# Mutating a nanobody against a Terriglobia SCP domain-containing protein

The target is an SCP domain-containing protein from Terriglobia.

Target sequence: MWFARLFLLAAFVQAQPQPWAEMVAAHNAVRAKLSLPPLTWSDKLAAVARDWANTLVERNQFVHRPKSMYGENLFEIDGAPATPDQVVKNWASEAANYDYPSNKCKGVCGHYTQIVWRDTKEIGCGVARKGRREVWVCNYHPPGNWVGQRPY

Starting nanobody, numbered sequentially along the chain: QVQLVESGGGLVQAGDSLRLSCAASGRTVDVIALGWFRQALGKEREFVAVILVIGDSTYYTDSVKGRFTISRDNAKNTVYLQMNSLKPEDTAVYYCARRDEEPDDDGEGHVDTNYWGQGTQVTVSS

Computed backbone of the complex, before any changes:
């Protein structure tokens, strides 16, 4: 039991393992309820997302990447770190605002509609922390959320 | 006021080619993507192809890969869809779409805006 505690202390020195398996799984759990094809992870998109997350924390900003070729979901929290499941549940909760028959949104729906965008194939995400602030970025290819187009 | 006008549709036979054009008028700054979508009778509109302005990279839905080519001519503010080896299942109204980036209301961030054409009919008989 002493050696198990030592390994846990070494884990405090390491950043949490990359969360992308859990991010992909959480996205695909939402998509599976609609019988949508699963997303696959892209290291290229993840590098783009990580770069933007780092920029947002360093500059104390919360805005979409300018001139982005990809779909993009952003999440921020101040305080306790988020988990992938919490981040995706927060984005997917916008389903309550979305009316599929009319393709209309009451409030904000764009995080959810990107998650369930049928023609999007790939996802890559990154997370950055500075102090108590944490920013999550996911990028999607091909981009979703063409206004006037149903997500599925 | 951005307007997108498609042309080049028509009635053709299976195996034929058509070239669709989409001419844009109005503002031409901050364009980030141009695309083609199609809607067959009784079906939802579906993605066909996109060209991203930065890098001119392209992406196609699986059913048209190798047969359709999207391209653009910046000088003419026009996007094209070359459709080869047409099949009856390609029969649809084809819509041009353009994605622009605009500053958001505080001027520090950006939001995307979309424009749609009125559509041009493509009919492929067997």
């Amino acid at each position: 039991m002493w050696f198990a505690r030592l390994f846990l202390l070494a884990a405090f020195v390491q950043a949490q393992p990359q969360p992308w398996a859990e991010m992909v799984a959480a996205h695909n759990a939402v998509r599976a309820k609609l019988s949508l094809p699963p997303l696959t992870w892209s290291d290229k998109l993840a590098a783009v997302a990580r770069d933007w997350a780092n920029t947002l924390v360093e500059r104390n900003q919360f805005v979409h990447r300018p001139k982005s070729m990809y779909g993009e979901n952003l999440f921020e929290i101040d305080g306790a770190p988020a988990t992938p499941d919490q981040v995706v549940k927060n984005w997917a909760s916008e389903a309550a605002n979305y009316d599929y028959p009319s393709n209309k949104c009451k409030g904000v729906c764009g995080h959810y509609t990107q998650i369930v965008w049928r023609d999007t194939k790939e996802i890559g995400c990154g997370v950055a922390r500075k102090g108590r602030r944490e920013v999550w970025v996911c990028n999607y290819h091909p981009p979703g959320n063409w206004v006037g187009q149903r997500p599925y | 006021q951005v307007q997108l006008v498609e042309s080049g549709g028509g009635l053709v036979q299976a195996g034929d080619s058509l070239r669709l054009s989409c001419a844009a008028s109005g503002r031409t700054v901050d364009v980030i993507a141009l695309g083609w979508f199609r809607q067959a009778l009784g079906k939802e509109r579906e993605f066909v192809a996109v060209i991203l302005v930065i890098g001119d990279s392209t992406y196609y839905t699986d059913s048209v890969k190798g047969r359709f080519t999207i391209s653009r001519d910046n000088a003419k503010n026009t996007v094209y869809l070359q459709m080869n080896s047409l099949k009856p299942e390609d029969t649809a109204v084809y819509y041009c779409a353009r994605r622009d980036e605009e500053p958001d209301d505080d001027g520090e961030g950006h939001v995307d805006t979309n424009y749609w054409g009125q559509g041009t009919q493509v009919t492929v008989s067997s």

All structures and outcomes here are model predictions, not experimental measurements.

## Trial 1: D30W, I54G, G109K

Together, D30W, I54G and G109K are predicted to diminish binding sharply. D30W removes a CDR1 salt bridge to target K67. I54 in CDR2 only grazes target K67 and M69, as G109 in CDR3 does target V63. The model cannot place the variant reliably, and no single mutation can be blamed.

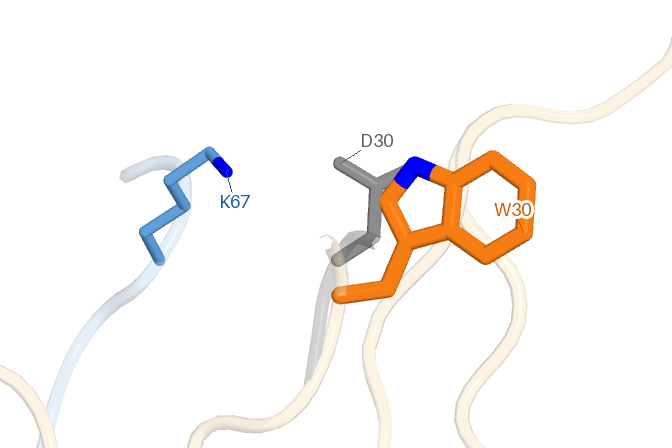
D30W beside target K67, with the old side chain gray, the new one orange and the target blue. Only one of the repeated predictions is pictured each time, with dashes for its possible hydrogen bonds; a bond that most other predictions lack is treated as absent in the text.

## Trial 2: D30L, N114G

The D30L, N114G variant heavily underperforms the starting design in silico. Leucine cannot form the salt bridge to target K67. N114 in CDR3 rests against target W146 and V147 and hydrogen-bonds to the V147 backbone, so glycine strips away a contacting side chain. Either loss could explain why no dependable pose emerges.

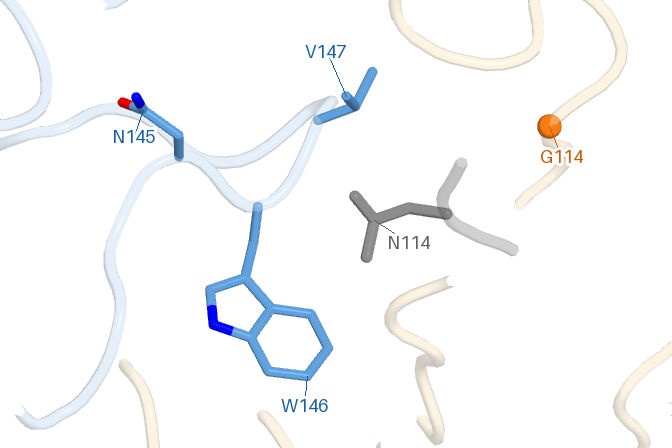
N114G laid onto the earlier design's pose, near target N145, W146 and V147.

## Trial 3: A33W, I54F

A33W with I54F is predicted to be strongly deleterious. A33 in CDR1 just reaches target W146, while binder I54 skims target K67 and M69. Aromatic rings may crowd these spots, but the variant's placement is too uncertain to tell.

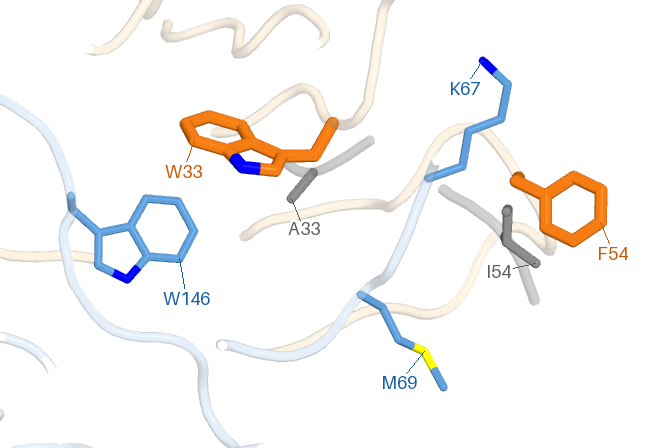
A33W and I54F with target K67, M69 and W146.

## Trial 4: D30Y, I54L, A97L

With D30Y, I54L and A97L, the nanobody is far less likely to bind, by the model. I54L is conservative, but D30Y removes the charge facing target K67, and A97L enlarges a CDR3 side chain already lying against target W146. No clear pose remains.

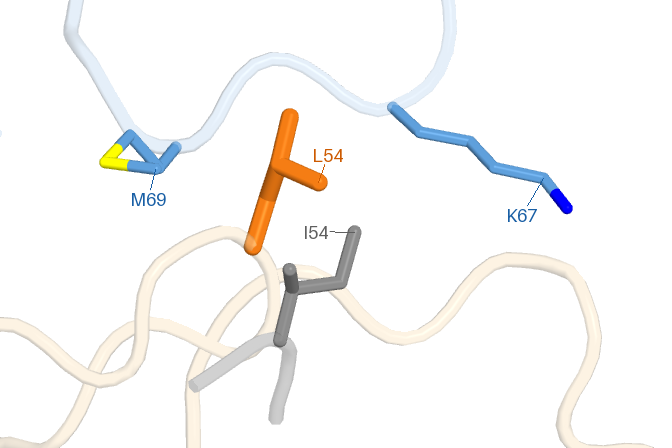
I54L near target K67 and M69.

## Trial 5: L52I, R99N

The predicted effect of L52I plus R99N is strongly negative. L52 in CDR2 contacts target M69, while R99 in CDR3 lies against target W146 and hydrogen-bonds to the target's G144 backbone. Asparagine is probably too short to do both jobs, though isoleucine's different branching may also contribute to the uncertain pose.

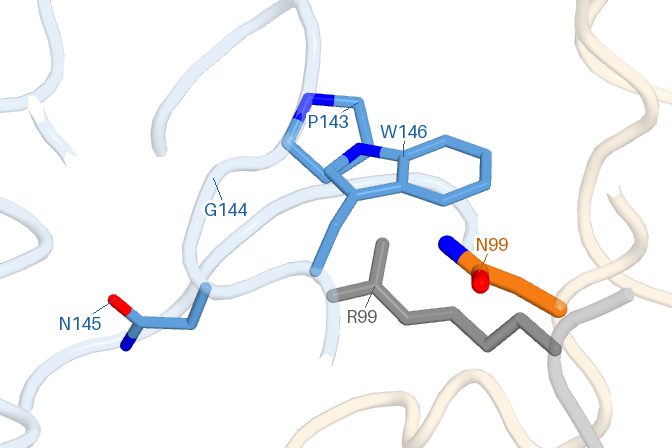
R99N beside target P143, G144, N145 and W146.

## Trial 6: V50A

V50A alone is predicted to diminish binding greatly. This CDR2 valine sits against target W146, and with alanine the model finds no convincing complex. The likely cause is lost hydrophobic contact with the tryptophan ring. The starting design remains the best design so far.

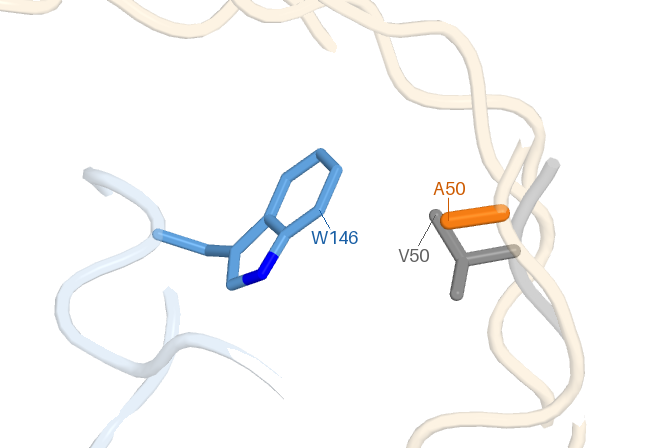
V50A next to target W146.

## Trial 7: V50I, E101D

V50I with E101D outperforms the starting design in silico. The larger I50 keeps target W146 and also reaches P143. In CDR3, the shorter D101 retains the packing and backbone hydrogen bond with target K67 but gives up the salt bridge and the contact with target P66. Binder I32 gains target M69.

Better hydrophobic filling at position 50 is a plausible explanation, although neither mutation is tested alone. Both are carried forward.

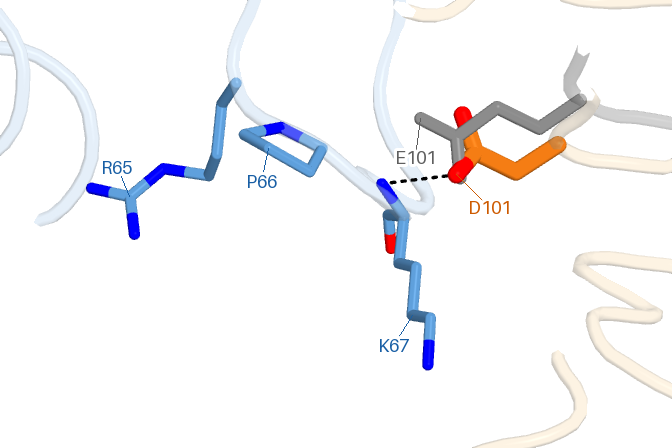
E101D alongside target R65, P66 and K67.

## Trial 8: I32L, I54L, D101E

Combining I32L, I54L and D101E is predicted to be neutral against the best design so far. CDR1 residue 32 trades target M69 for K67, binder residue 54 stays on M69, and E101 regains target P66. These conservative swaps seem merely to redistribute contacts along one target loop, and they are not kept.

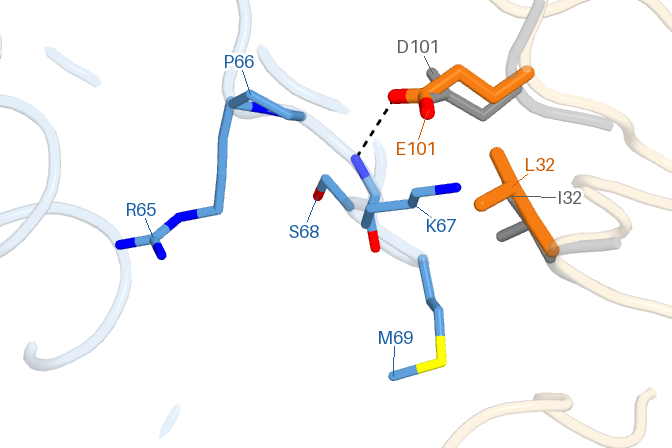
D101E and I32L along the target loop from R65 to M69.

## Trial 9: L52R, V53I

L52R and V53I make the design much less likely to bind, by the model. L52 nestles against target M69 and H141, while its CDR2 neighbor V53 hardly meets M69. A long, charged arginine may suit that site poorly, but there is no reliable pose to confirm this.

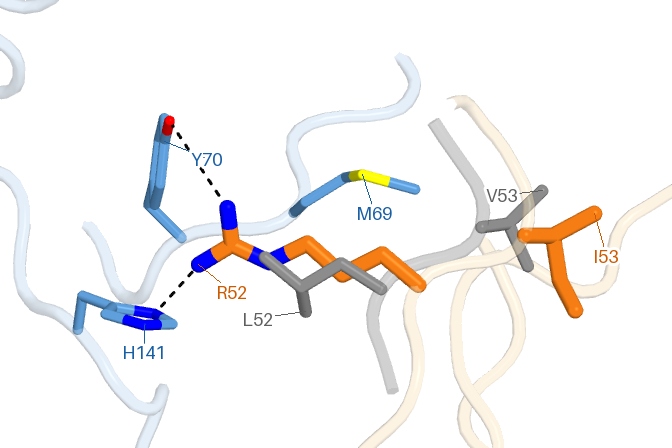
L52R and V53I near target M69, Y70 and H141.

## Trial 10: I32H, R98F, N114V

The I32H, R98F, N114V variant underperforms by a wide margin in silico. H32 exchanges packing on target M69 for a hydrogen bond to the target's S68 backbone. CDR3 residue 98 loses its faint contact with target W146. V114 still touches target W146 and V147, but the hydrogen bond to the V147 backbone disappears, as expected for a nonpolar side chain.

New contacts elsewhere, including backbone hydrogen bonds from binder E108 and G109 to target H64 and H111 respectively, evidently do not compensate.

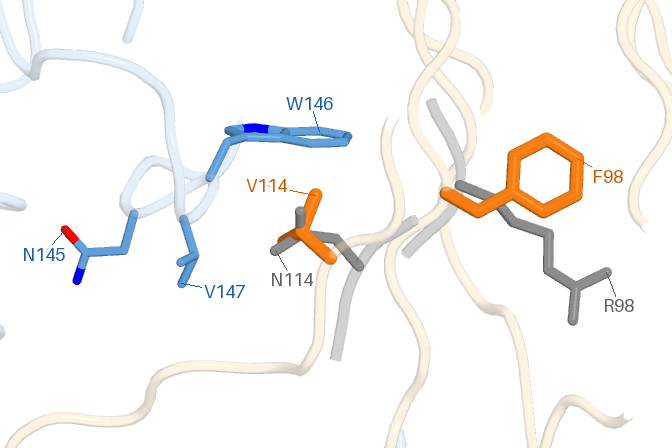
N114V and R98F with target N145, W146 and V147.

## Trial 11: A97D

On its own, A97D has a strongly negative predicted effect. Alanine's methyl group rests on target W146, and with aspartate the model cannot settle on a pose. Both added size and the cost of burying a charge could be responsible.

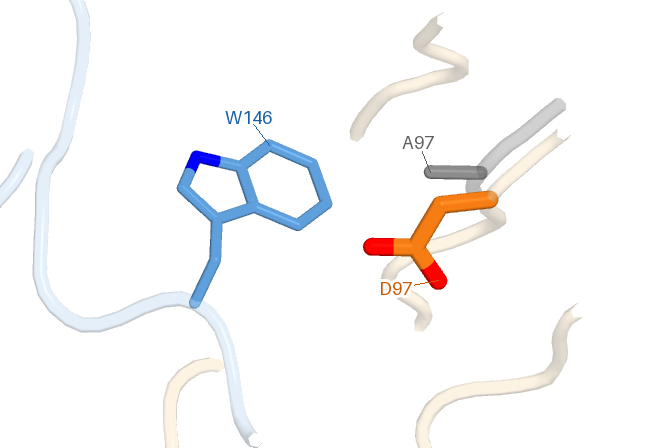
A97D beside target W146.

## Trial 12: V111I

V111I is predicted to be neutral. Neither side chain at this CDR3 position contacts the target consistently, which fits the lack of change. The mutation is not kept.

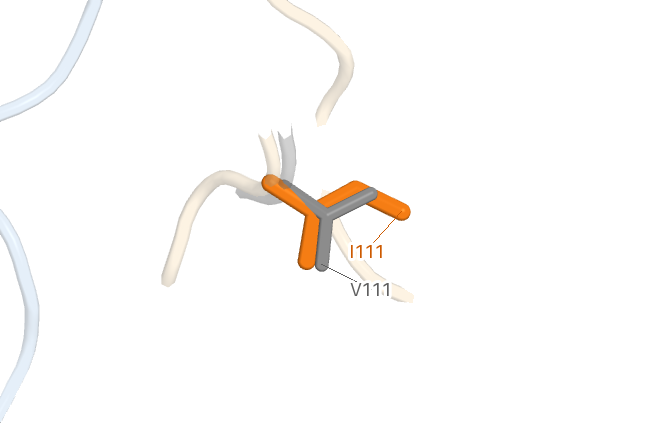
V111I, with no target residue close enough to draw.

## Trial 13: A97Y

A97Y is predicted to be highly deleterious. Swapping the methyl group against target W146 for an aromatic ring leaves no credible pose. Since uncharged tyrosine and charged aspartate both fare poorly, limited space is the simplest shared explanation.

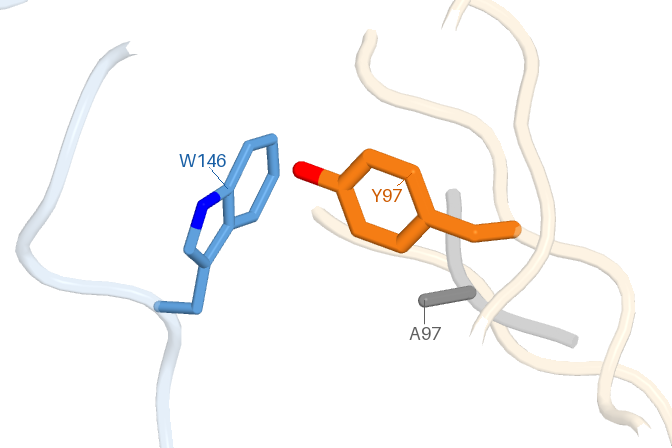
A97Y beside target W146.

## Trial 14: I50V, V53I, D101I

I50V, V53I and D101I together are predicted to diminish binding severely. I50V shortens the side chain that reaches target P143, and V53I adds bulk near target M69. D101I puts a hydrophobic group where aspartate hydrogen-bonds to the target's K67 backbone. The complex becomes uncertain, and because the starting design tolerates V50, the other mutations look more suspect.

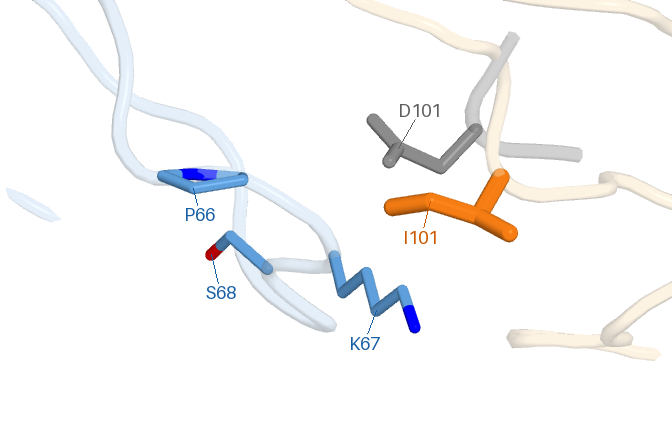
D101I near target P66, K67 and S68.

## Trial 15: L52G, D101E, V111I

The combination of L52G, D101E and V111I is predicted to boost binding. G52 loses target H141 and only brushes M69, E101 adds target P66 while holding K67, and I111 still makes no lasting contact.

The pose shifts, bringing binder I50 and S57 onto target M69 and binder Y115 onto target V147. Binder I32 leaves M69, and the salt bridges from binder D30 and E44 to target K67 and R150 disappear. Removing the leucine may let the nanobody reseat, though L52G is not tested alone. All three mutations are carried forward.

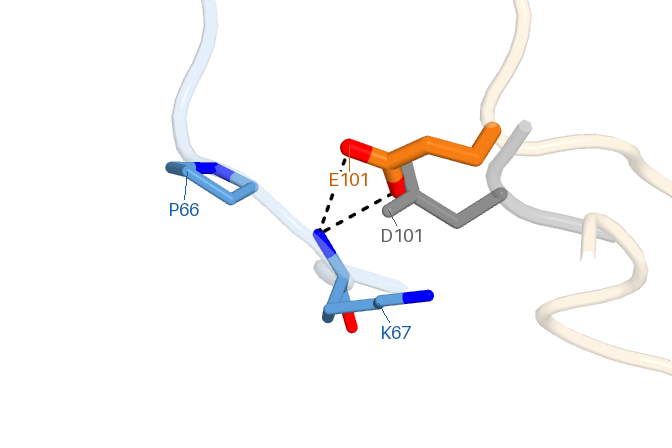
D101E with target P66 and K67.

## Trial 16: G35K, A97N, D106S

Adding G35K, A97N and D106S gives a variant that greatly underperforms the best design so far in silico. G35 in CDR1 lies at the fringe of target W146 and binder A97 directly against it, so enlarging both probably crowds the ring. D106 in CDR3 has only a glancing contact with target G107. No well-defined pose results.

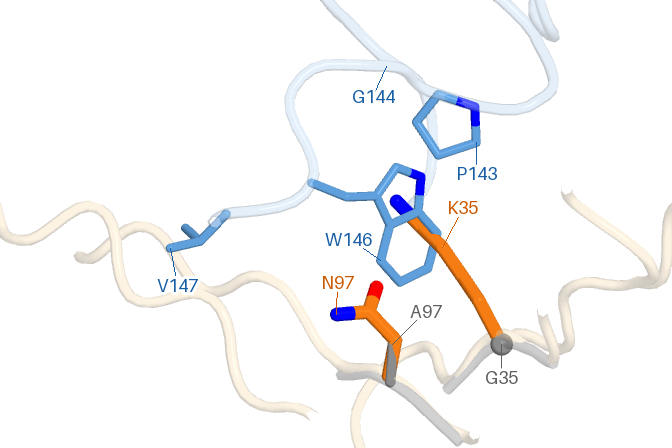
G35K and A97N laid onto the earlier design's pose, with target P143, G144, W146 and V147.

## Trial 17: L34F

L34F is predicted to be beneficial. Neither residue at this CDR1 position steadily touches the target, so direct contacts do not explain the gain. Elsewhere, binder R45 gains packing on target Q149 and a hydrogen bond to the G148 backbone, and binder H110 bonds to the target's H64 backbone. Binder S57 and Y115 let go of target M69 and V147.

Phenylalanine may adjust the nanobody's internal packing and so reposition its binding surface. The mutation is carried forward.

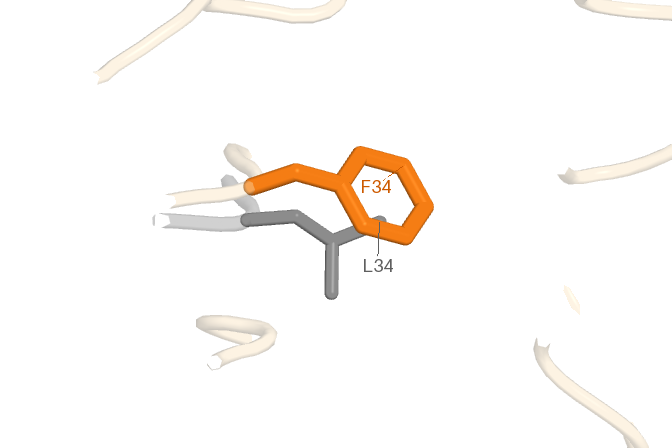
L34F, with no target residue near enough to show.

## Trial 18: A33F

For A33F, the predicted effect is strongly negative. Alanine scarcely reaches target M69, whereas phenylalanine contacts target M69, P143 and W146. Binder R99 gains a hydrogen bond to the target's N145 backbone but loses P143, while binder Y59 and H110 lose their packing on target K121 and H64. The ring seems to win its contacts by disturbing others, and it is not kept.

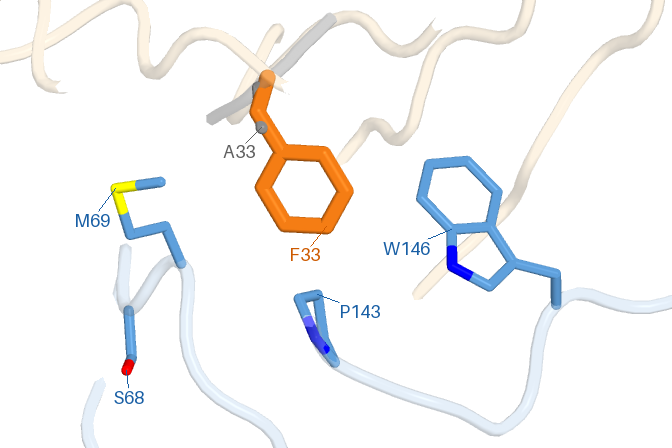
A33F among target S68, M69, P143 and W146.

## The final design and what the target wants

The overall best design comes from trial 17 and is far more likely to bind than the start, by the model. It carries L34F, V50I, L52G and V111I, with position 101 back at glutamate.

Final sequence: QVQLVESGGGLVQAGDSLRLSCAASGRTVDVIAFGWFRQALGKEREFVAIIGVIGDSTYYTDSVKGRFTISRDNAKNTVYLQMNSLKPEDTAVYYCARRDEEPDDDGEGHIDTNYWGQGTQVTVSS

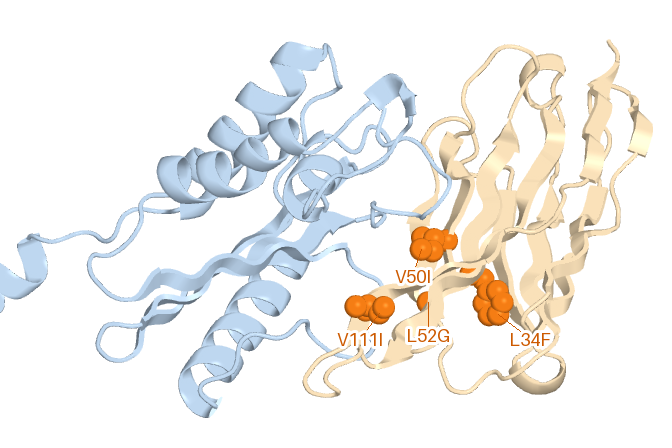
The final complex, with the target pale blue, the binder pale orange and side chains that differ from the start as orange spheres.

The predictions favor a close fit around target W146, supplied by binder F37, I50, A97, R99, N114 and W116. Position 97 should stay small, and position 50 suits a branched hydrophobic residue such as isoleucine. Hydrogen bonds to the target backbone surround this patch: R99 to G144, N114 and W116 to V147, and R45 to G148. The binder's aromatic F47 and Y59 extend the interface around target P142.

On the target's H64 to M69 loop, the favored designs place an acidic residue at binder position 101 against K67, and the final one adds a hydrogen bond from H110 to H64. The initial salt bridges appear dispensable, although every variant replacing D30, always alongside other mutations, fares poorly. Phenylalanine at binder position 34 is favored, as is glycine at 52 in the combination tried.

The predictions argue against bulk or charge at 97, alanine at 50 and aromatic rings at 33, even when a ring adds contacts. With less certainty, they also discourage replacing R99 or N114, putting arginine at 52 or making 101 hydrophobic.